Researcher: The target is the bacterial ribonuclease VapC: MRFIDTNVLLYAISRDRHEREKGRRANEILADRDLAVSVQVLQEFYVQATRSSRPDPISHEQAVGLVESFMRFPVAPITAELMLAAFATGRRFRVSYWDAAILEAARSLGCDVVLSEDLSTDENYAGVRVVNPFAAKE

The starting nanobody, numbered sequentially along its chain, is: QWQLVESGGGLVQAGGSLRLSCTASGFDDDIILMGWYRQTAGNEREWVAFIFPLAMTAYADSVKGRFTISRDNAKNTVYLQMNSLKPEDTAVYYCAADDWDDIDVIHWGQGTPVTVSS

In silico complex, binder last:
Amino acid sequence: MRFIDTNVLLYAISRDRHEREKGRRANEILADRDLAVSVQVLQEFYVQATRSSRPDPISHEQAVGLVESFMRFPVAPITAELMLAAFATGRRFRVSYWDAAILEAARSLGCDVVLSEDLSTDENYAGVRVVNPFAAKE
Amino acid sequence: QWQLVESGGGLVQAGGSLRLSCTASGFDDDIILMGWYRQTAGNEREWVAFIFPLAMTAYADSVKGRFTISRDNAKNTVYLQMNSLKPEDTAVYYCAADDWDDIDVIHWGQGTPVTVSS
């Protein structure tokens, strides 16, 4: 099971022609059933997709509809236990709290891979590996 | 160059079903987002459903569980299966498509009227 970071979801709805390849790739990823997300990822998606400063904002109703569609995957909740684990992980690996919370959400669901463009790729965070799905393999 | 042609509208009794179709032509394979909107007299167009190229879908709350959007990429056709229709579903239904060449342009069909009688 692979955990999906927020930037993958945002590329899937991007209408920017310069993001065409990433958009296509993100849509291919989201056709898979063996995926997971967290409440944090869904919250970040909502905020970023609807902000007025985004060049292609979607409406509130459209964003909520998409969030509900993403909830077909297992969703890691924000718990006090997750938060405490994220504090420890952030200190251990010298990553931001929010990145550590993504890693711990993935771990809590039994994911061994996080798909993300923004986290350091090919790093192993105590059994959770970050893979950039948009990196060229050619 | 783009054309969107809707069909399948008509008169149906409450509780009935209709299937709308929208066929797109005059564009390349870069359509990311297709969907349906509807409009009643004196109101703005209301979003109904989205579909993305590889079957990610989203629905407005008012139609969730009753309407199903699907697409046939080989035919460049999007369908809206409308079940358990209510009088408040009465509207002109518009097919919409978004492409990657112009971020602020939504391509619209001519609309297909749907009337749900009580």
């Amino acid at each position: 099971m692979r955990f999906i970071d927020t930037n993958v979801l945002l590329y899937a709805i991007s209408r920017d022609r310069h993001e065409r390849e990433k958009g296509r790739r993100a849509n291919e990823i989201l056709a898979d059933r063996d995926l997971a997300v967290s409440v944090q990822v869904l919250q970040e998606f909502y905020v970023q997709a609807t902000r007025s400063s985004r060049p292609d904002p979607i409406s509130h109703e459209q964003a909520v509809g998409l969030v509900e569609s993403f909830m077909r995957f297992p969703v890691a909740p924000i718990t006090a236990e997750l938060m405490l684990a994220a504090f420890a992980t952030g200190r251990r690996f010298r990553v931001s709290y929010w990145d550590a919370a993504i890693l711990e959400a993935a771990r809590s669901l039994g994911c061994d891979v996080v798909l993300s463009e923004d986290l350091s790729t090919d790093e192993n965070y105590a059994g959770v590996r970050v893979v950039n799905p948009f990196a060229a393999k050619e | 160059q783009w054309q969107l042609v809707e069909s399948g509208g008509g008169l149906v009794q409450a509780g009935g079903s209709l299937r709308l179709s929208c066929t797109a032509s005059g564009f390349d394979d870069d359509i990311i987002l297709m969907g349906w909107y509807r409009q009643t007299a004196g109101n703005e167009r209301e979003w109904v459903a989205f579909i993305f190229p590889l079957a990610m879908t989203a629905y407005a709350d008012s139609v969730k569980g009753r309407f199903t959007i699907s697409r046939d990429n080989a035919k460049n056709t999007v369908y809206l299966q409308m079940n358990s229709l209510k009088p408040e579903d009465t509207a002109v239904y518009y097919c919409a498509a978004d492409d990657w060449d112009d971020i602020d342009v939504i391509h619209w069909g001519q609309g297909t009227p749907v009337t749900v009688s009580s």

Modeller: All structures and binding effects here are computed predictions, not measurements.

Researcher: The first round is Phe50→Ser + Phe52→Thr in the binder's CDR2. These rings rest against target Gln62 and Ile13, respectively. What happens?

Modeller: Predicted binding is far weaker than for the start, which remains the reference, our best design so far. No reliable pose emerges. Small polar side chains probably cannot replace the rings' packing, though neither replacement can be blamed alone.

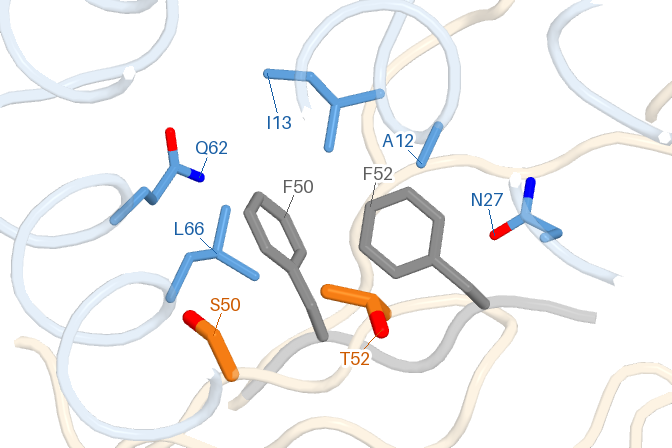
Phe50→Ser + Phe52→Thr near target Ile13, Gln62 and Leu66, with old side chains gray, new ones orange and target residues blue. The close-ups each come from a single predicted structure, whose polar contacts are dashed; the description keeps to bonds found in a majority of the models.

Researcher: What about Phe50→Tyr alone, at the ring touching target Gln62?

Modeller: It ranks worse, and its placement is uncertain. The site may lack room or a partner for the added hydroxyl.

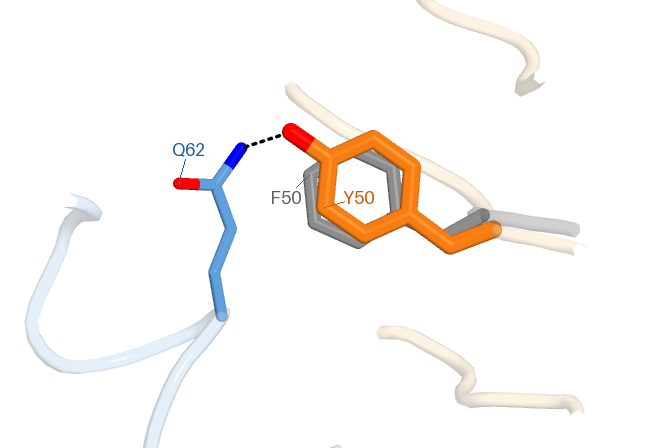
Phe50→Tyr beside target Gln62.

Researcher: Next is Ala58→Gly + Asp98→Asn. Ala58 in CDR2 lies against target Gly65 and Leu66, while Asp98 in CDR3 forms a salt bridge with target Arg15.

Modeller: That is a predicted loss, with no dependable pose. Removing the methyl group, the charge or both could be responsible.

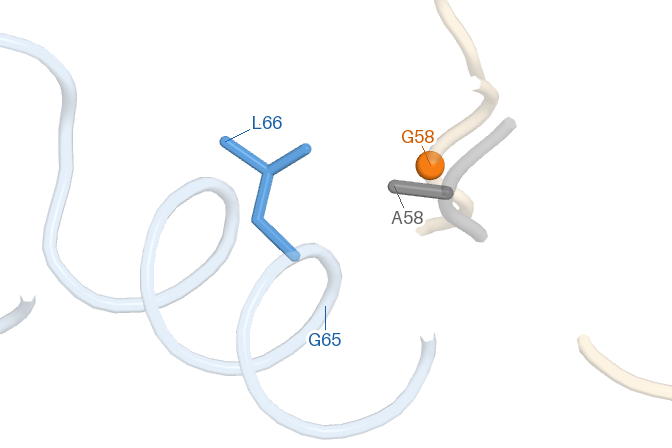
Ala58→Gly beside target Gly65 and Leu66.

Researcher: And Ile32→Val + Pro53→Leu? Ile32 in CDR1 grazes target Ala12 and Ser14, and Pro53 in CDR2 just reaches target Asn27.

Modeller: The pair ranks better and becomes the reference. Val32 only brushes Ala12, but Leu53 packs against target Arg24, and a salt bridge to target Arg20 passes from binder Asp30 to Asp29. Leucine may suit arginine's hydrocarbon stem, though its effect is not isolated.

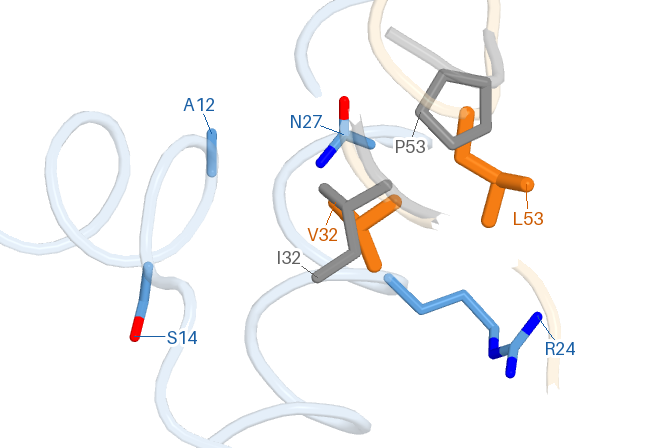
Ile32→Val + Pro53→Leu near target Ala12, Ser14, Arg24 and Asn27.

Researcher: How does Asp30→Tyr + Ala58→Asn fare? Asp30 in CDR1 pairs with target Arg24, and Ala58 meets target Gly65 and Leu66.

Modeller: It ranks far worse, without a trustworthy pose. Tyrosine cannot keep the salt bridge, and asparagine may crowd the target helix. Either could matter.

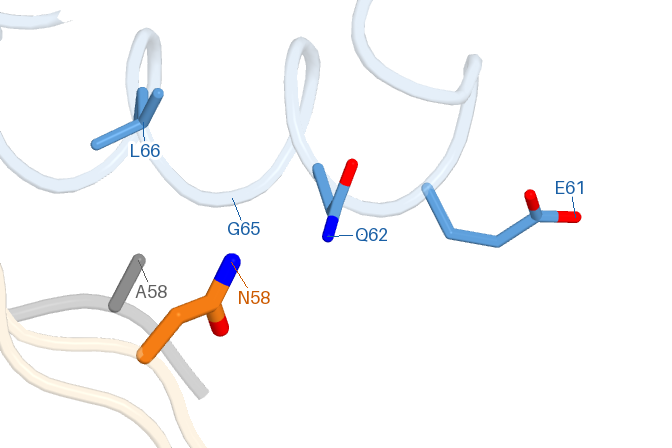
Ala58→Asn near target Gln62, Gly65 and Leu66.

Researcher: Ile103 in CDR3 touches target Arg15, Pro55 and Asp56. What does Ile103→Phe do?

Modeller: Predicted binding is weaker. Phe103 keeps Arg15 and Pro55 and adds a backbone hydrogen bond to Arg15, but loses Asp56, while binder Leu53 leaves target Arg24. The ring perhaps fits these loops less well and shifts the binder.

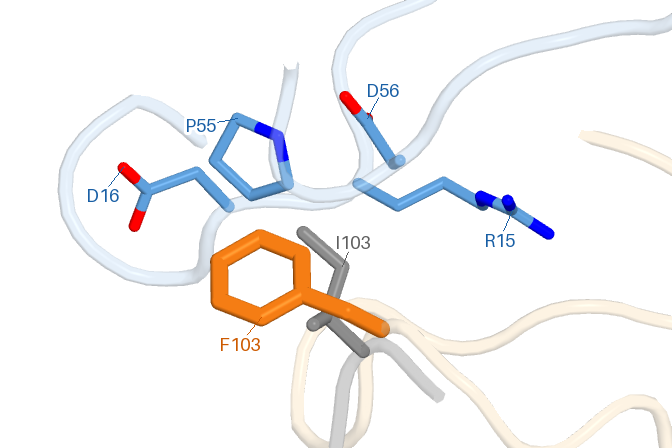
Ile103→Phe among target Arg15, Asp16, Pro55 and Asp56.

Researcher: Asp29→Glu lengthens a CDR1 acid that lies against target Arg20 in a salt bridge. Does it matter?

Modeller: The ranking hardly moves, so Asp29 stays. Glutamate keeps the bridge, which may be what counts, although it no longer packs there and binder Leu53 loses target Arg24.

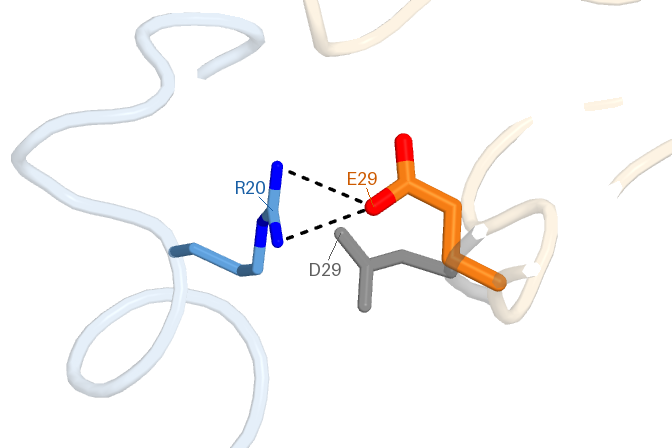
Asp29→Glu beside target Arg20.

Researcher: And Leu33→Val, at a CDR1 position with no stable target contact?

Modeller: Predicted binding is about the same, and the reference stands. Valine makes no lasting contact either, which probably explains it.

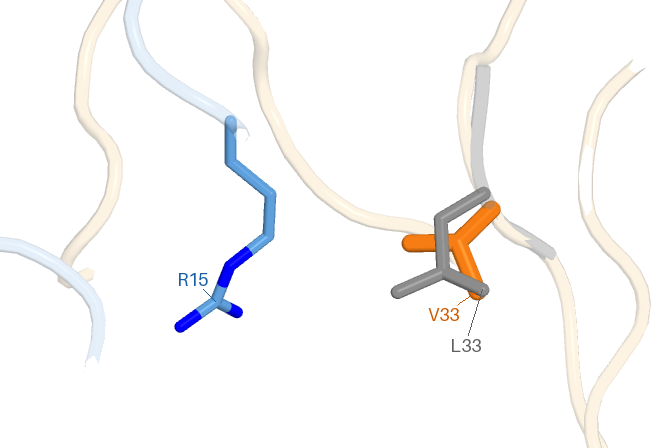
Leu33→Val near target Arg15.

Researcher: Binder Val32 only skims target Ala12. What about Val32→Leu?

Modeller: It ranks about level, so valine stays. Leucine reaches target Asn27, but that contact apparently adds little.

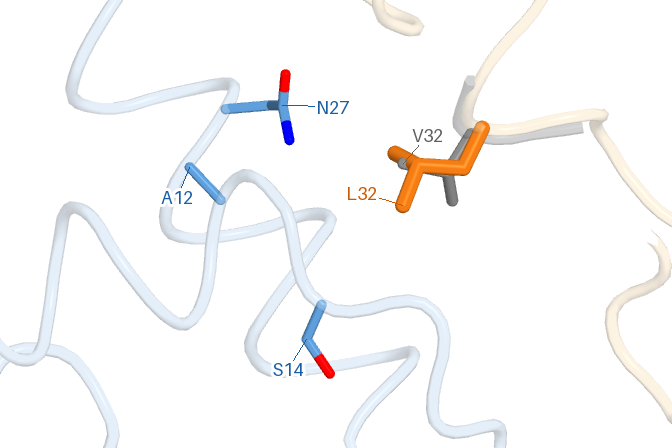
Val32→Leu near target Ala12, Ser14 and Asn27.

Researcher: Trp100→Tyr changes a CDR3 ring lying against target Arg15, Arg17 and Arg20. What follows?

Modeller: A predicted gain, and a new reference. Tyr100 keeps those partners, adds target Asp16, and hydrogen bonds to the backbones of Arg17 and Arg20. Binder Val32 also meets Arg15. The benefit could come from these contacts or simply from shedding tryptophan's bulk.

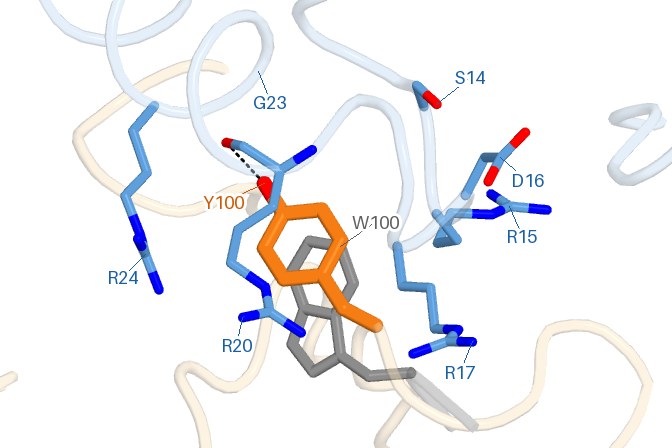
Trp100→Tyr among target Arg15, Asp16, Arg17 and Arg20.

Researcher: Met56 in CDR2 contacts target Ala12, Ile13, Leu66 and Phe70. How does Met56→Pro compare?

Modeller: It is expected to be a stronger binder and is carried forward. Proline covers less of that hydrophobic patch, keeping Ile13, but binder Leu33 now touches target Arg15, and binder Leu54 gains a backbone hydrogen bond to target Asn27. Proline's rigidity may hold the loop in a favorable shape.

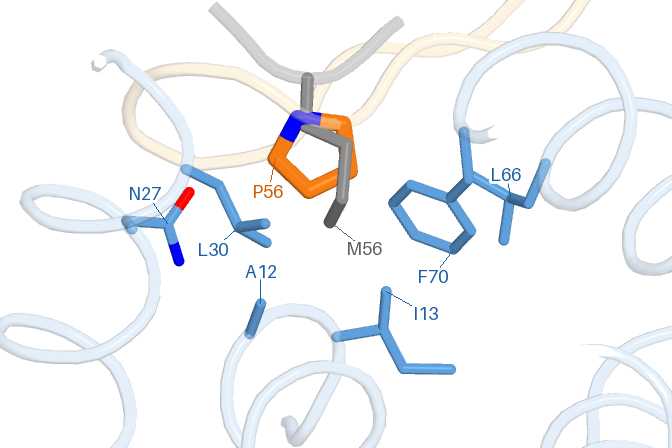
Met56→Pro near target Ala12, Ile13, Leu66 and Phe70.

Researcher: Its neighbor Thr57 makes a backbone hydrogen bond to target Ser69. What of Thr57→Val?

Modeller: It ranks better and becomes the reference. The backbone bond persists. In the binder framework, Tyr37 gains a hydrogen bond to target Gln62, and Asp61 parts from target Glu61, losing both a backbone hydrogen bond and a like-charge encounter. Valine may subtly reseat the binder, but its own contacts do not explain the result.

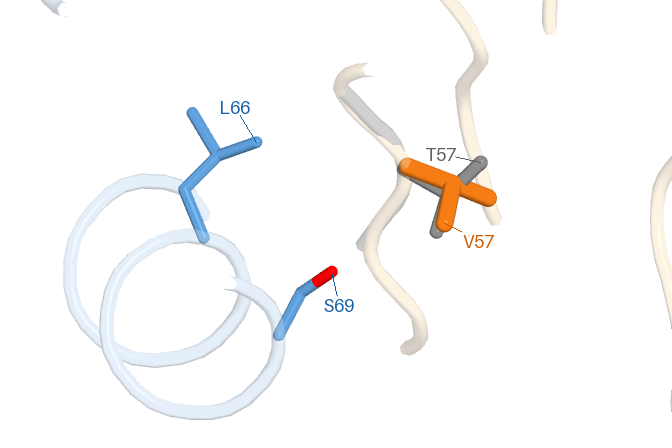
Thr57→Val beside target Leu66 and Ser69.

Researcher: Binder Leu54 rests on target Asn27 and Glu28, with that backbone bond to Asn27. And Leu54→Ile?

Modeller: Predicted binding is essentially unchanged, so leucine stays. Isoleucine makes the same contacts, suggesting that the branch position matters little.

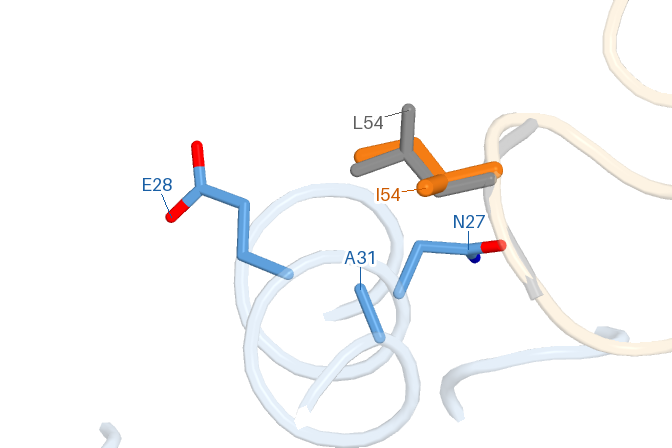
Leu54→Ile near target Asn27, Glu28 and Ala31.

Researcher: Asp98→Gln replaces the CDR3 acid paired with target Arg15. How does it rank?

Modeller: About even with the reference, which keeps Asp98. Glutamine still lies against Arg15 and trades the salt bridge for a hydrogen bond, so a neutral polar partner can apparently suffice.

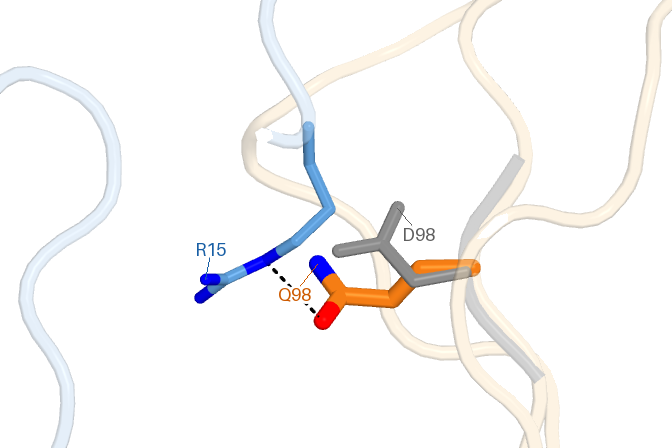
Asp98→Gln beside target Arg15.

Researcher: What about Tyr100→Ser, where the binder's ring contacts target Arg15, Asp16, Arg17 and Arg20?

Modeller: There is no clear predicted gain or loss, and Tyr100 stays. Serine only grazes Arg17 and Arg20, binder Val32 moves from Arg15 to Arg20, and the framework changes seen with Val57 reverse. Those contacts seem dispensable, so tyrosine's earlier advantage may owe more to removing tryptophan.

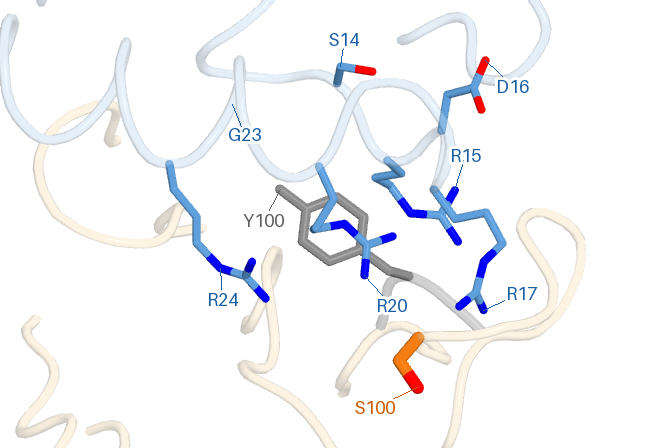
Tyr100→Ser among target Arg15, Asp16, Arg17 and Arg20.

Researcher: Ala55 in CDR2 touches target Leu30 and makes a backbone hydrogen bond to target Asn27. What does Ala55→His do?

Modeller: It brings a large predicted loss. Histidine contacts target Leu30 and Ala31, but binder positions 53 and 55 lose their backbone bonds to Asn27, and Leu54 loses its packing. Despite new contacts from binder Phe52 and Pro56, the larger side chain probably pries the loop from this helix.

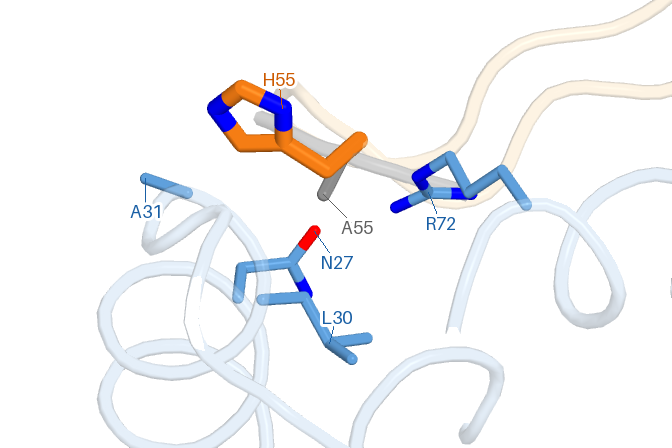
Ala55→His near target Asn27, Leu30, Ala31 and Arg72.

Researcher: And Phe52→Tyr + Leu54→Val? Phe52 sits against target Ile13 and Leu66, and Leu54 against target Asn27 and Glu28.

Modeller: This is expected to be a weaker binder. Tyr52 loses Leu66 and Val54 loses Glu28. Binder Ile103 also leaves target Asp16, while binder Asp101 gains a salt bridge to target Arg17. A hydroxyl in a hydrophobic patch or the shorter reach of valine could be the cause.

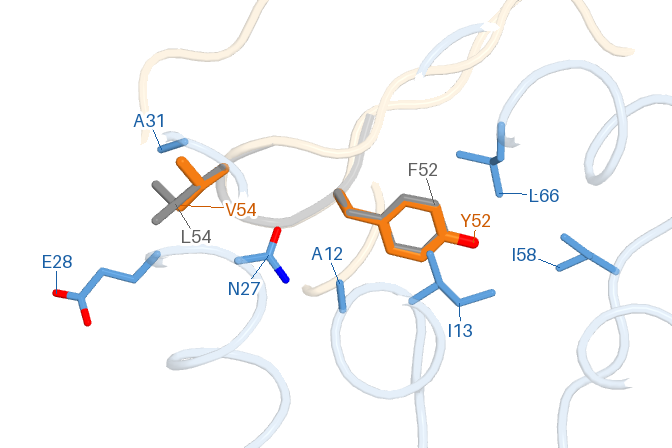
Phe52→Tyr + Leu54→Val near target Ile13, Asn27, Glu28 and Leu66.

Researcher: In the reference, Asp101 of CDR3 scarcely reaches target Arg17. What about Asp101→Trp?

Modeller: It ranks worse. Tryptophan's contact is just as faint, so the contacts offer no explanation. Losing a negative charge near several arginines may contribute.

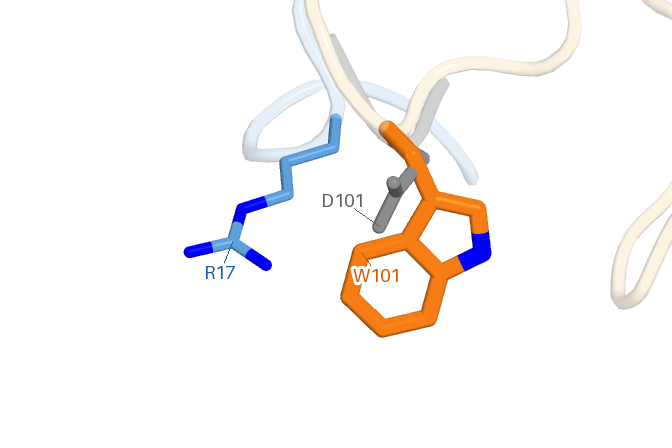
Asp101→Trp beside target Arg17.

Researcher: Which design ranks best overall?

Modeller: The one carrying Ile32→Val + Pro53→Leu + Met56→Pro + Thr57→Val + Trp100→Tyr, with predicted binding far stronger than at the start: QWQLVESGGGLVQAGGSLRLSCTASGFDDDIVLMGWYRQTAGNEREWVAFIFLLAPVAYADSVKGRFTISRDNAKNTVYLQMNSLKPEDTAVYYCAADDYDDIDVIHWGQGTPVTVSS

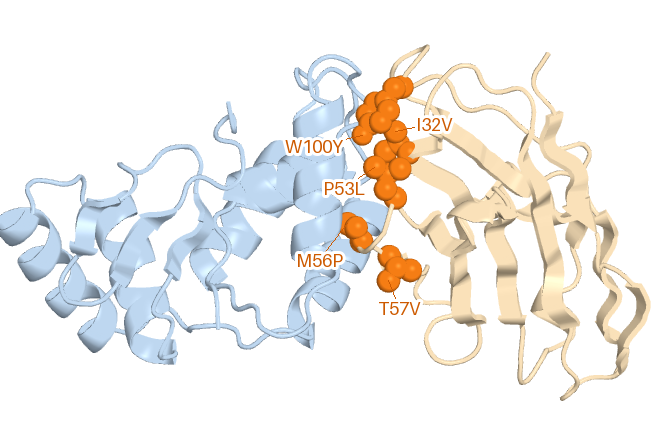
The final complex, with the target pale blue, the binder pale orange and side chains that differ from the start as orange spheres.

Researcher: What does this target want from a binder?

Modeller: The predictions favor a close-fitting, hydrophobic CDR2 against the target helices. That means phenylalanines at binder positions 50 and 52 over target Gln62, Leu66 and Ile13, small alanines at 55 and 58, proline at 56 and valine at 57, with backbone hydrogen bonds to target Asn27 and Ser69. Binder Leu53 is favored together with Val32.

Around the target's arginines, they favor acidic or polar partners: an acid at binder position 29 for Arg20, probably Asp30 for Arg24, and aspartate or glutamine at 98 for Arg15. Tyrosine or serine suits position 100, and isoleucine suits 103.

They disfavor histidine at 55, tyrosine at 50, tryptophan at 100 or 101, and phenylalanine at 103. Replacing binder Asp30, Phe52 or Ala58 also looks risky, though that evidence comes only from paired replacements.